Q: What surface of the target does this antibody Fv cover? The target is a transthyretin/hydroxyisourate hydrolase domain-containing protein from Micromonospora.

Target sequence: MTAPTCTFTRVLTKMEGCRYQMIGVRIIDGASGRPVPGVLVRLDGRDDRGWAPLMSGFTVNDGRLPALEELQVRRGAHQLMFDPSSYFAGLGAVAEYREFTVQIQVREIELDLRMAVYLNAAGFAVYGERG

Starting Fv: VH: QVQLVQSGAEVKKPGASVKVSCKAFGYNFTAFAMHWVRQAPGQGLEWVGWINAADGLTRYAQKFQGRVTMTRDTSISTAYMELSRLRSDDTAVYYCARLLFDVEYDQISWGQGTMVTVSS VL: DIQMTQSPSSVSASVGDRVTIACQASQYSFNLLNWYQQRPGKAPQLLIYAASYLESGVPSRFSGSGSGTDFTLTINSLQPEDFATYYCQQIAGPLVTFGGGTKLEIK

Backbone model:
Amino acid sequence: MTAPTCTFTRVLTKMEGCRYQMIGVRIIDGASGRPVPGVLVRLDGRDDRGWAPLMSGFTVNDGRLPALEELQVRRGAHQLMFDPSSYFAGLGAVAEYREFTVQIQVREIELDLRMAVYLNAAGFAVYGERG
Amino acid sequence: QVQLVQSGAEVKKPGASVKVSCKAFGYNFTAFAMHWVRQAPGQGLEWVGWINAADGLTRYAQKFQGRVTMTRDTSISTAYMELSRLRSDDTAVYYCARLLFDVEYDQISWGQGTMVTVSS
Amino acid sequence: DIQMTQSPSSVSASVGDRVTIACQASQYSFNLLNWYQQRPGKAPQLLIYAASYLESGVPSRFSGSGSGTDFTLTINSLQPEDFATYYCQQIAGPLVTFGGGTKLEIK
């Protein structure tokens, strides 16, 4: 049984017959359990020059980031950076942190990596969700 | 490739409203926010706000709160900016733009601009 | 609101010169800072994203540097097509701010 062969082209077209690992997040208010929209997120990948920017965006009303889910990632180290400051400002709160970074290792293609991110003013928690 | 195509120039009287459209091509419209930026003649760039195309979530610059409304129609991949109670100092070119990077789509892009002239 | 201080507001230079343009942000934001070139009557065009990353198709004489709140665009060996207006732009939280612009003129 041979694995599917993927071919990259110089023209940006959808890769057919291939599935790259995607990274997904959903951001949740730790007190209410409700999704958190409008959180700025940046994804970097590690290369020979250091951390290379791959994408950035704002979470939508369900706390997800569709542009991140559409990005095909390569195996290797990645980091996600989160800025929830506008969320806490909207609550009239001051968090004990401003931004935070989660480093992840993308290992094998064919598994999506999803994370639930819980926010409170005193801290945050990140849990993996396989599936 | 990403392309943003805007509606044509508008001439309005003070007190009127204007609605500018921006049709998007070449990417998944609902995955990204659309920004609006204006430039008065001979002046710099001024951010107006953004709309998340997926669900209509908006953020506006404080200067425009109460006068600007951004909407979108996902069935035709089109974003809209409406500015009300126009004044002569609203005369500007209005751009739609994607302002956040995404390397898969190569994706900071600007529309061609829409001239809005407000004259008495 | 975020404030961006861009300097100088104008600079006069000759073909072949090296020019440096600075932007200072009022707050830190993941180095989400872009540099644009704008020619008269045209939409802005991206040169640099994420402070230091060159957009595809932009000549290597353009470079961006800096981190935190202090950022620089450098143009090495100016060419005739480089005489234009340049803007920095930051994204911090849900807000976007442009610098005031730098007009680069031929000497």

A: It covers exposed strands carrying target L40 and P53 through F58, the loop at V60 and N61, and a helical stretch around A67 and E70. Numbering runs sequentially along each chain, without an antibody scheme. Every structure and binding outcome here is computed, and nothing is measured. Each mutant is compared with the template, the best design so far.

Q: Heavy-chain F101 lies against target R42 and P53 through S56, with a backbone hydrogen bond to S56. Light-chain G93 grazes target L40, F58, D83 and S85. What happens to binding with heavy-chain F101L and light-chain G93Y?

A: It is predicted to fall sharply, so the template stays. No reliable pose emerges. Tyrosine may crowd the space around the former glycine, but the two mutations can't be separated.

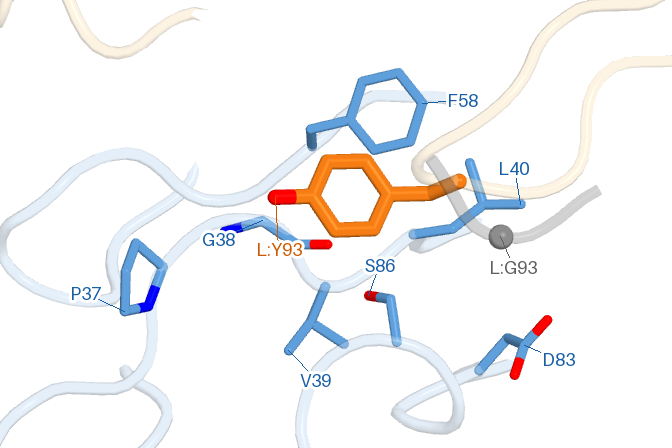
Light-chain G93Y overlaid on the template's pose near target L40, F58 and D83, with the old side chain gray, the new one orange and target residues blue. Here and below, any dashes link polar atoms that lie close in one sampled model; the discussion ignores those that don't recur across predictions.

Q: Heavy-chain D55 touches target V60 and hydrogen-bonds to the backbone and side chain of N61. Light-chain Y28 rests on target E99. How do heavy-chain D55S and light-chain Y28H alter recognition?

A: Predicted recognition worsens greatly, and neither is kept. The binder's placement is uncertain, though serine could be too short to maintain the bonds to target N61.

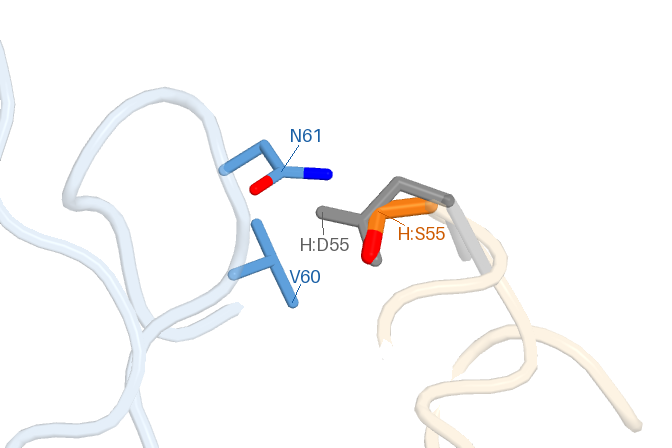
Heavy-chain D55S overlaid on the template's pose beside target V60 and N61.

Q: Heavy-chain R59 only brushes target G38, and light-chain G93 has just its faint contacts. Do heavy-chain R59K and light-chain G93N favour binding or disfavour it?

A: They strongly disfavour it in the prediction, so the template stands. There is no dependable pose, and the slight original contacts don't explain such a loss.

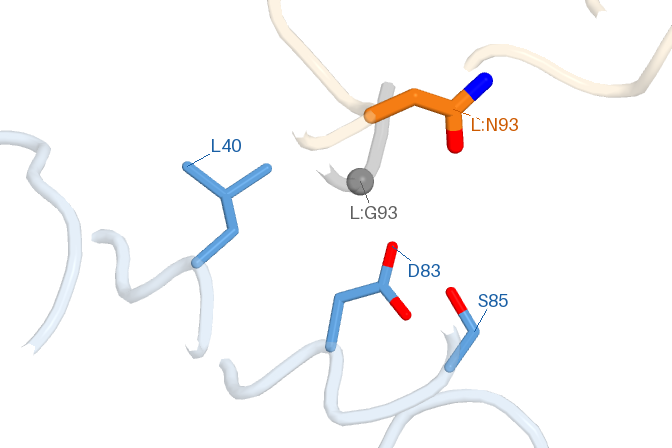
Light-chain G93N overlaid on the template's pose near target L40, D83 and S85.

Q: Heavy-chain A54 skims target V60, and heavy-chain E104 leans on target L71. I'm tempted to drop the mutant with A54Y and E104D. Would that mean missing a better binder?

A: Yes, it is predicted to bind better and becomes the template. Heavy-chain Y54 covers target V60 and P66. Heavy-chain D104 still meets target L71, hydrogen-bonds to the Q72 backbone, and uses its own backbone to bond with target R10. Heavy-chain Y105 also settles against target R10. Broader coverage may explain the gain, though neither mutation can take sole credit.

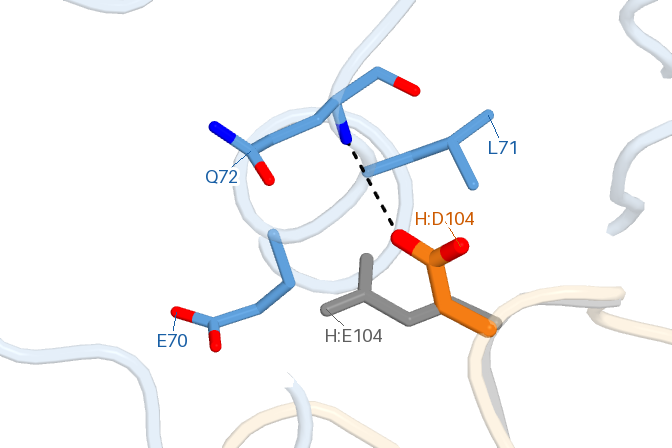
Heavy-chain E104D beside target E70, L71 and Q72.

Q: Heavy-chain L57 now touches target P37, V60 and N61. Light-chain F30 nestles among target L40, R42, M81, F82, D83 and E99, its backbone bonded to R42. Would swapping in heavy-chain L57D and light-chain F30R be an upgrade?

A: No, a predicted downgrade, and both are set aside. Heavy-chain D57 retains only target N61. Light-chain R30 keeps the backbone bond and forms a salt bridge with target D83, but no longer packs against R42 or F82. Heavy-chain W50, L100 and F101 lose contacts too. The salt bridge probably can't repay the cost of replacing hydrophobic side chains with charges.

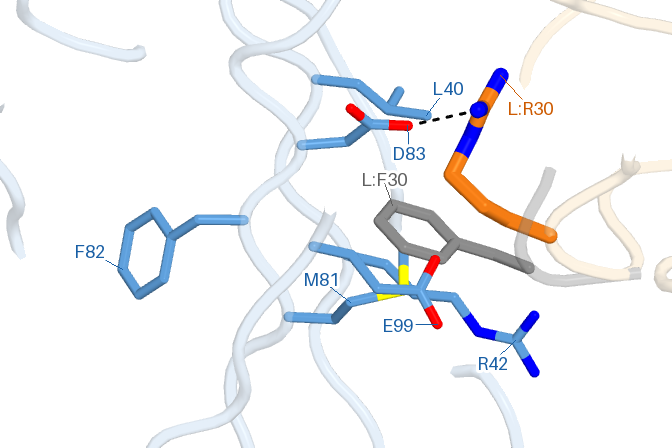
Light-chain F30R among target L40, R42, M81, D83 and E99.

Q: Heavy-chain L57 has those same neighbours, while heavy-chain Y105 touches target R10 and hydrogen-bonds to E70. What happens to binding with L57Y and Y105D?

A: It is expected to drop steeply, leaving the template unchanged. No trustworthy pose remains. The new tyrosine might be too bulky beside the target loop, or the aspartate might repel target E70.

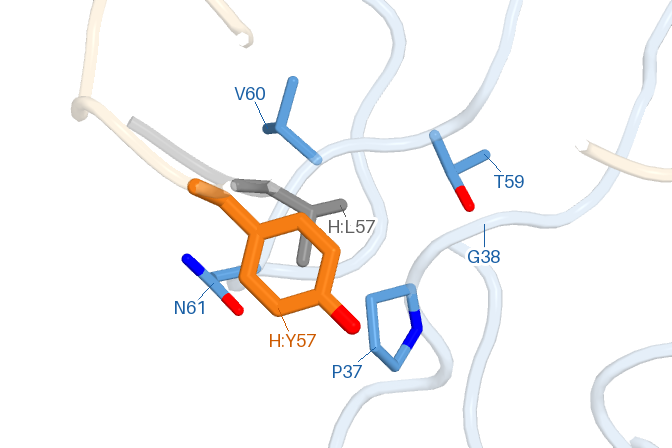
Heavy-chain L57Y overlaid on the template's pose near target P37, V60 and N61.

Q: Heavy-chain N52 meets target V60, and heavy-chain L100 lies along target S56, G57 and F58. How do N52Q and L100Y alter recognition?

A: Modelled recognition improves, and both join the template. Heavy-chain Q52 keeps target V60 and hydrogen-bonds to the F58 backbone, while heavy-chain Y100 lies over target G57 and F58. Heavy-chain F32 picks up target E70 and light-chain L32 picks up target S56, although contacts elsewhere with target R10, L40 and D83 lapse. Glutamine's extra reach may help, as may a flat ring over a glycine, where the strand is exposed.

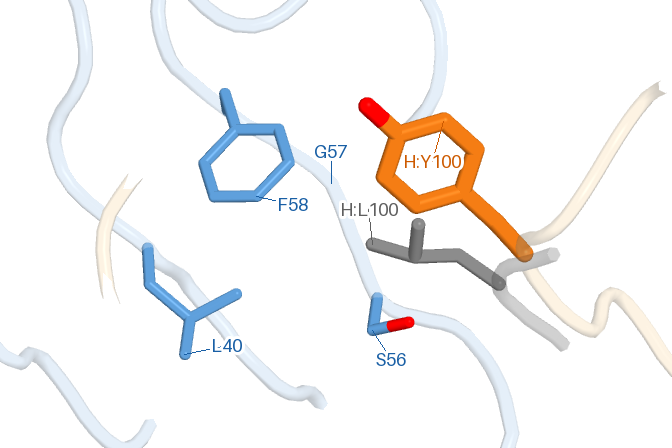
Heavy-chain L100Y beside target L40, S56, G57 and F58.

Q: Heavy-chain Y105 now only skims target K14 and E70, and light-chain G93 grazes target L40, F58 and S86. Do heavy-chain Y105S and light-chain G93Y favour binding or disfavour it?

A: They are predicted to disfavour it and aren't kept. Heavy-chain S105 has no lasting contact, while light-chain Y93 reaches target S85, S86 and A89. The contacts don't readily explain the decline, but they show that touching more of the target need not help.

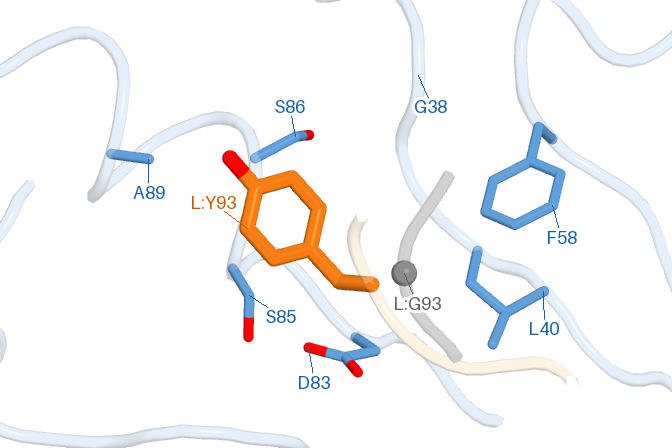
Light-chain G93Y near target F58, S85, S86 and A89.

Q: Heavy-chain D102 hardly reaches target L54 and L71, and light-chain G93 still grazes target L40, F58 and S86. Would dropping heavy-chain D102H with light-chain G93D mean missing a better binder?

A: Yes, keep it. Computed binding improves, making this the template. Heavy-chain H102 fits against target M55, A67 and L71 and hydrogen-bonds to the A67 backbone. Light-chain D93 only brushes target F58 and S86. Light-chain P94 gains target F58, while heavy-chain D55 and light-chain F30 shed some packing. A ring plausibly suits the hydrophobic patch around target M55 better than a carboxylate, though the histidine's effect isn't isolated.

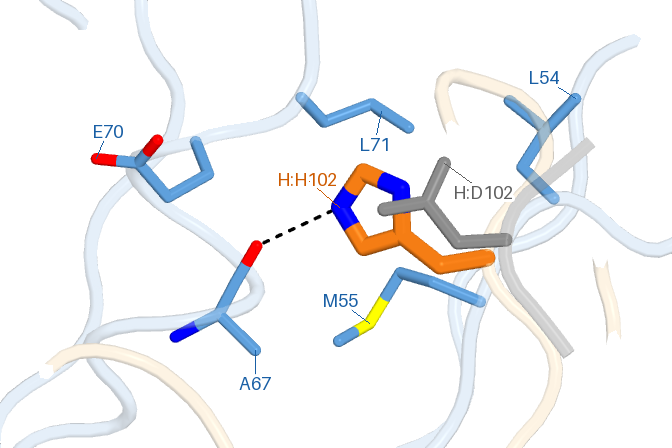
Heavy-chain D102H among target L54, M55, A67 and L71.

Q: Heavy-chain Y54 covers target V60 and P66 and now hydrogen-bonds to D62 and R64. Heavy-chain D104 bonds to the target Q72 backbone. Suppose someone swaps in Y54A and D104P. Is that an upgrade?

A: No, more of a wash in the prediction, so the template holds. Heavy-chain A54 scarcely reaches target P66, and heavy-chain P104 makes no stable contact. Hydrogen bonds to the target N61 and E70 side chains also go, and light-chain F30 trades target L40 for R98. The contacts don't explain why this costs so little, but both replaced side chains seem dispensable here.

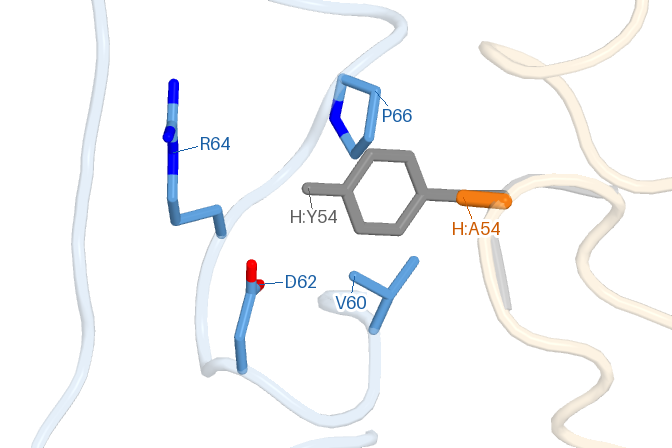
Heavy-chain Y54A beside target V60, D62, R64 and P66.

Q: Heavy-chain H102 sits against target M55, A67 and L71, and heavy-chain D104 has its bond to target Q72. What happens to binding with H102Y and D104L?

A: Predicted binding stays about level, and the template is retained. Heavy-chain Y102 holds the same patch and bonds to the backbones of target A67 and L71. Heavy-chain L104 and V103 touch target L71, while heavy-chain Y105 loses the bond it has to target E70 in the template. Either ring seems to serve, with gains and losses perhaps cancelling.

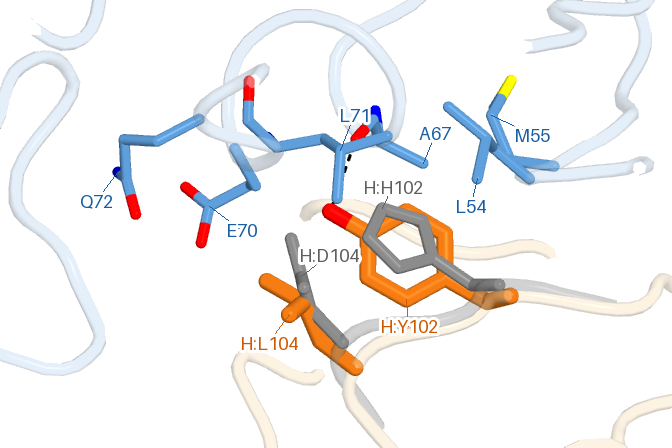
Heavy-chain H102Y and D104L near target M55, A67, L71 and Q72.

Q: Heavy-chain D55 hydrogen-bonds to target N61, and heavy-chain Y105 to target E70. How do D55L and Y105H alter recognition?

A: It is predicted to become far worse, so neither carries forward. The binder shifts, leaving heavy-chain L55 just brushing target Q72 and heavy-chain H105 without a steady partner. Heavy-chain Y54 loses its bonds to target D62 and R64, and light-chain P94 leaves target F58. Leucine's side chain can't hydrogen-bond, which may release an anchor at target N61, although the histidine could contribute.

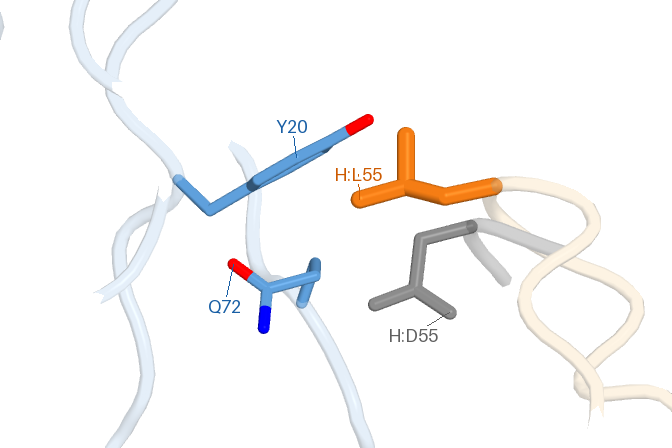
Heavy-chain D55L near target Y20 and Q72, with the template overlaid on the mutant's pose.

Q: Heavy-chain Y54 contacts target V60, D62, R64 and P66, and heavy-chain F101 spans target P53 through S56. Do Y54M and F101I favour binding or disfavour it?

A: Neither, the prediction suggests, and the template stays. Heavy-chain M54 keeps target P66. Heavy-chain I101 packs only against target M55 but preserves the backbone bond to S56, a target residue that light-chain L32 now touches too. That backbone pairing may matter more than the aromatic ring.

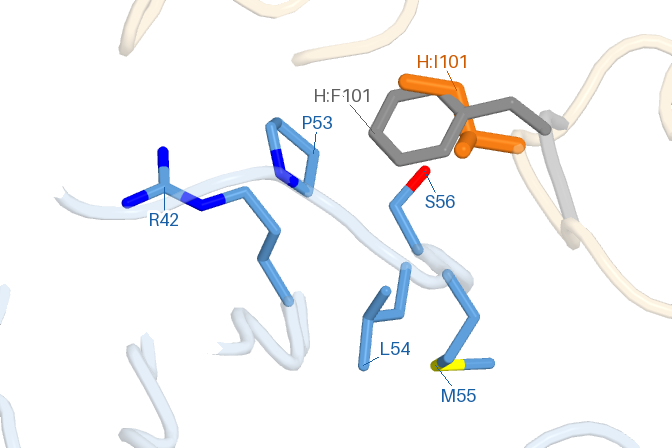
Heavy-chain F101I beside target R42 and P53 through S56.

Q: With heavy-chain F101 on that strand and heavy-chain D104 bonded to target Q72, I'm tempted to skip F101L with D104P. Would I miss a better binder?

A: No, it is expected to bind about the same and isn't adopted. Heavy-chain L101 keeps target M55 and the S56 backbone bond, while heavy-chain P104 has no persistent contact. Light-chain L32 gains target S56, but heavy-chain H102 loses target M55 and heavy-chain Y105 loses target E70. Again, a smaller hydrophobic residue seems enough while the backbone pairing survives.

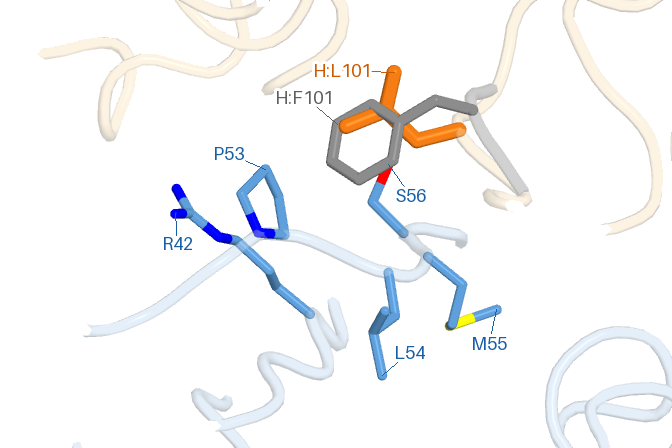
Heavy-chain F101L beside target P53, L54, M55 and S56.

Q: Heavy-chain Y54 still contacts target V60, D62, R64 and P66, and light-chain N31 just reaches target R42. Would heavy-chain Y54K with light-chain N31M be an upgrade?

A: No, a large predicted downgrade, and the template stands. Heavy-chain K54 keeps only target P66, and light-chain M31 presses against target L40 and R42. Contacts form elsewhere with target F58 and F82, but heavy-chain F101 loses packing against target S56, light-chain L32 leaves target L40, and light-chain Y53 loses its bond to target W51. Since alanine and methionine seem tolerated at heavy-chain 54, losing the ring is an unlikely cause. Lysine may repel target R64, or light-chain M31 may unsettle its neighbours.

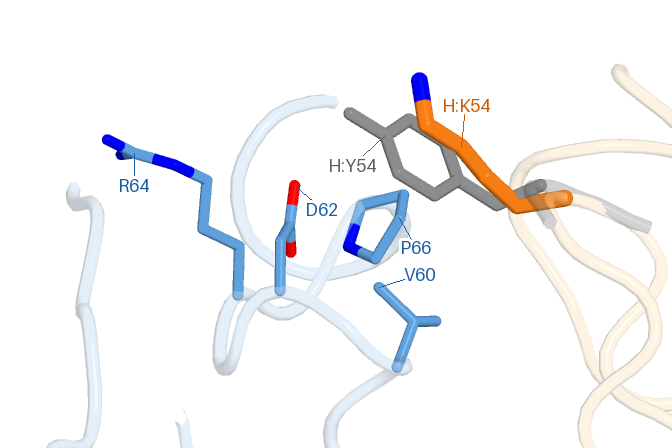
Heavy-chain Y54K beside target V60, D62, R64 and P66.

Q: Which design comes out best overall?

A: The one carrying heavy-chain N52Q, A54Y, L100Y, D102H and E104D with light-chain G93D. It is predicted to bind far better than the starting Fv.

Its sequence: VH: QVQLVQSGAEVKKPGASVKVSCKAFGYNFTAFAMHWVRQAPGQGLEWVGWIQAYDGLTRYAQKFQGRVTMTRDTSISTAYMELSRLRSDDTAVYYCARLYFHVDYDQISWGQGTMVTVSS VL: DIQMTQSPSSVSASVGDRVTIACQASQYSFNLLNWYQQRPGKAPQLLIYAASYLESGVPSRFSGSGSGTDFTLTINSLQPEDFATYYCQQIADPLVTFGGGTKLEIK

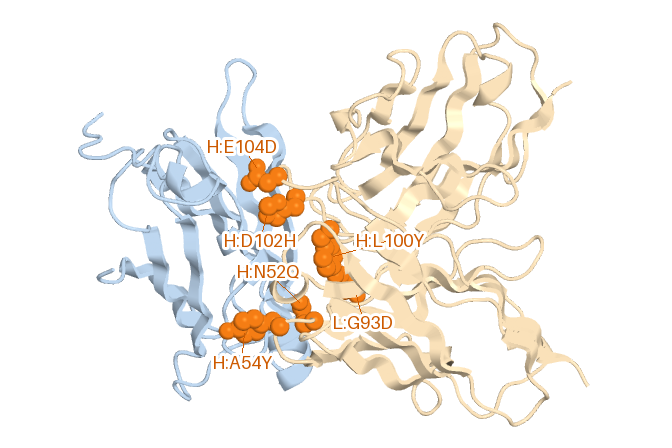
The whole final complex, with the target pale blue, the binder pale orange and side chains that differ from the start as orange spheres.

Q: So what does this target want from a binder?

A: The predictions favour backbone pairing of heavy-chain 101 and 103 with target S56 and L54. Heavy-chain 101 suits a hydrophobic residue, with phenylalanine, isoleucine and leucine all serving in the final template. Beside it, they favour tyrosine at heavy-chain 100 over target G57 and F58, and a hydrogen-bonding ring, histidine or tyrosine, at heavy-chain 102 against target M55, A67 and L71. Along target F58 to N61, they favour heavy-chain Q52 and D55 for hydrogen bonds and heavy-chain L57 for packing. Light-chain F30 suits the hydrophobic patch at target L40 and M81. Heavy-chain 54 and 104 accept several side chains.

Because the mutations come in pairs, each preference is an inference. On that footing, the predictions argue against replacing heavy-chain D55 or Y105, putting aspartate or tyrosine at heavy-chain 57 or lysine at heavy-chain 54, and introducing arginine at light-chain 30, methionine at light-chain 31 or tyrosine at light-chain 93.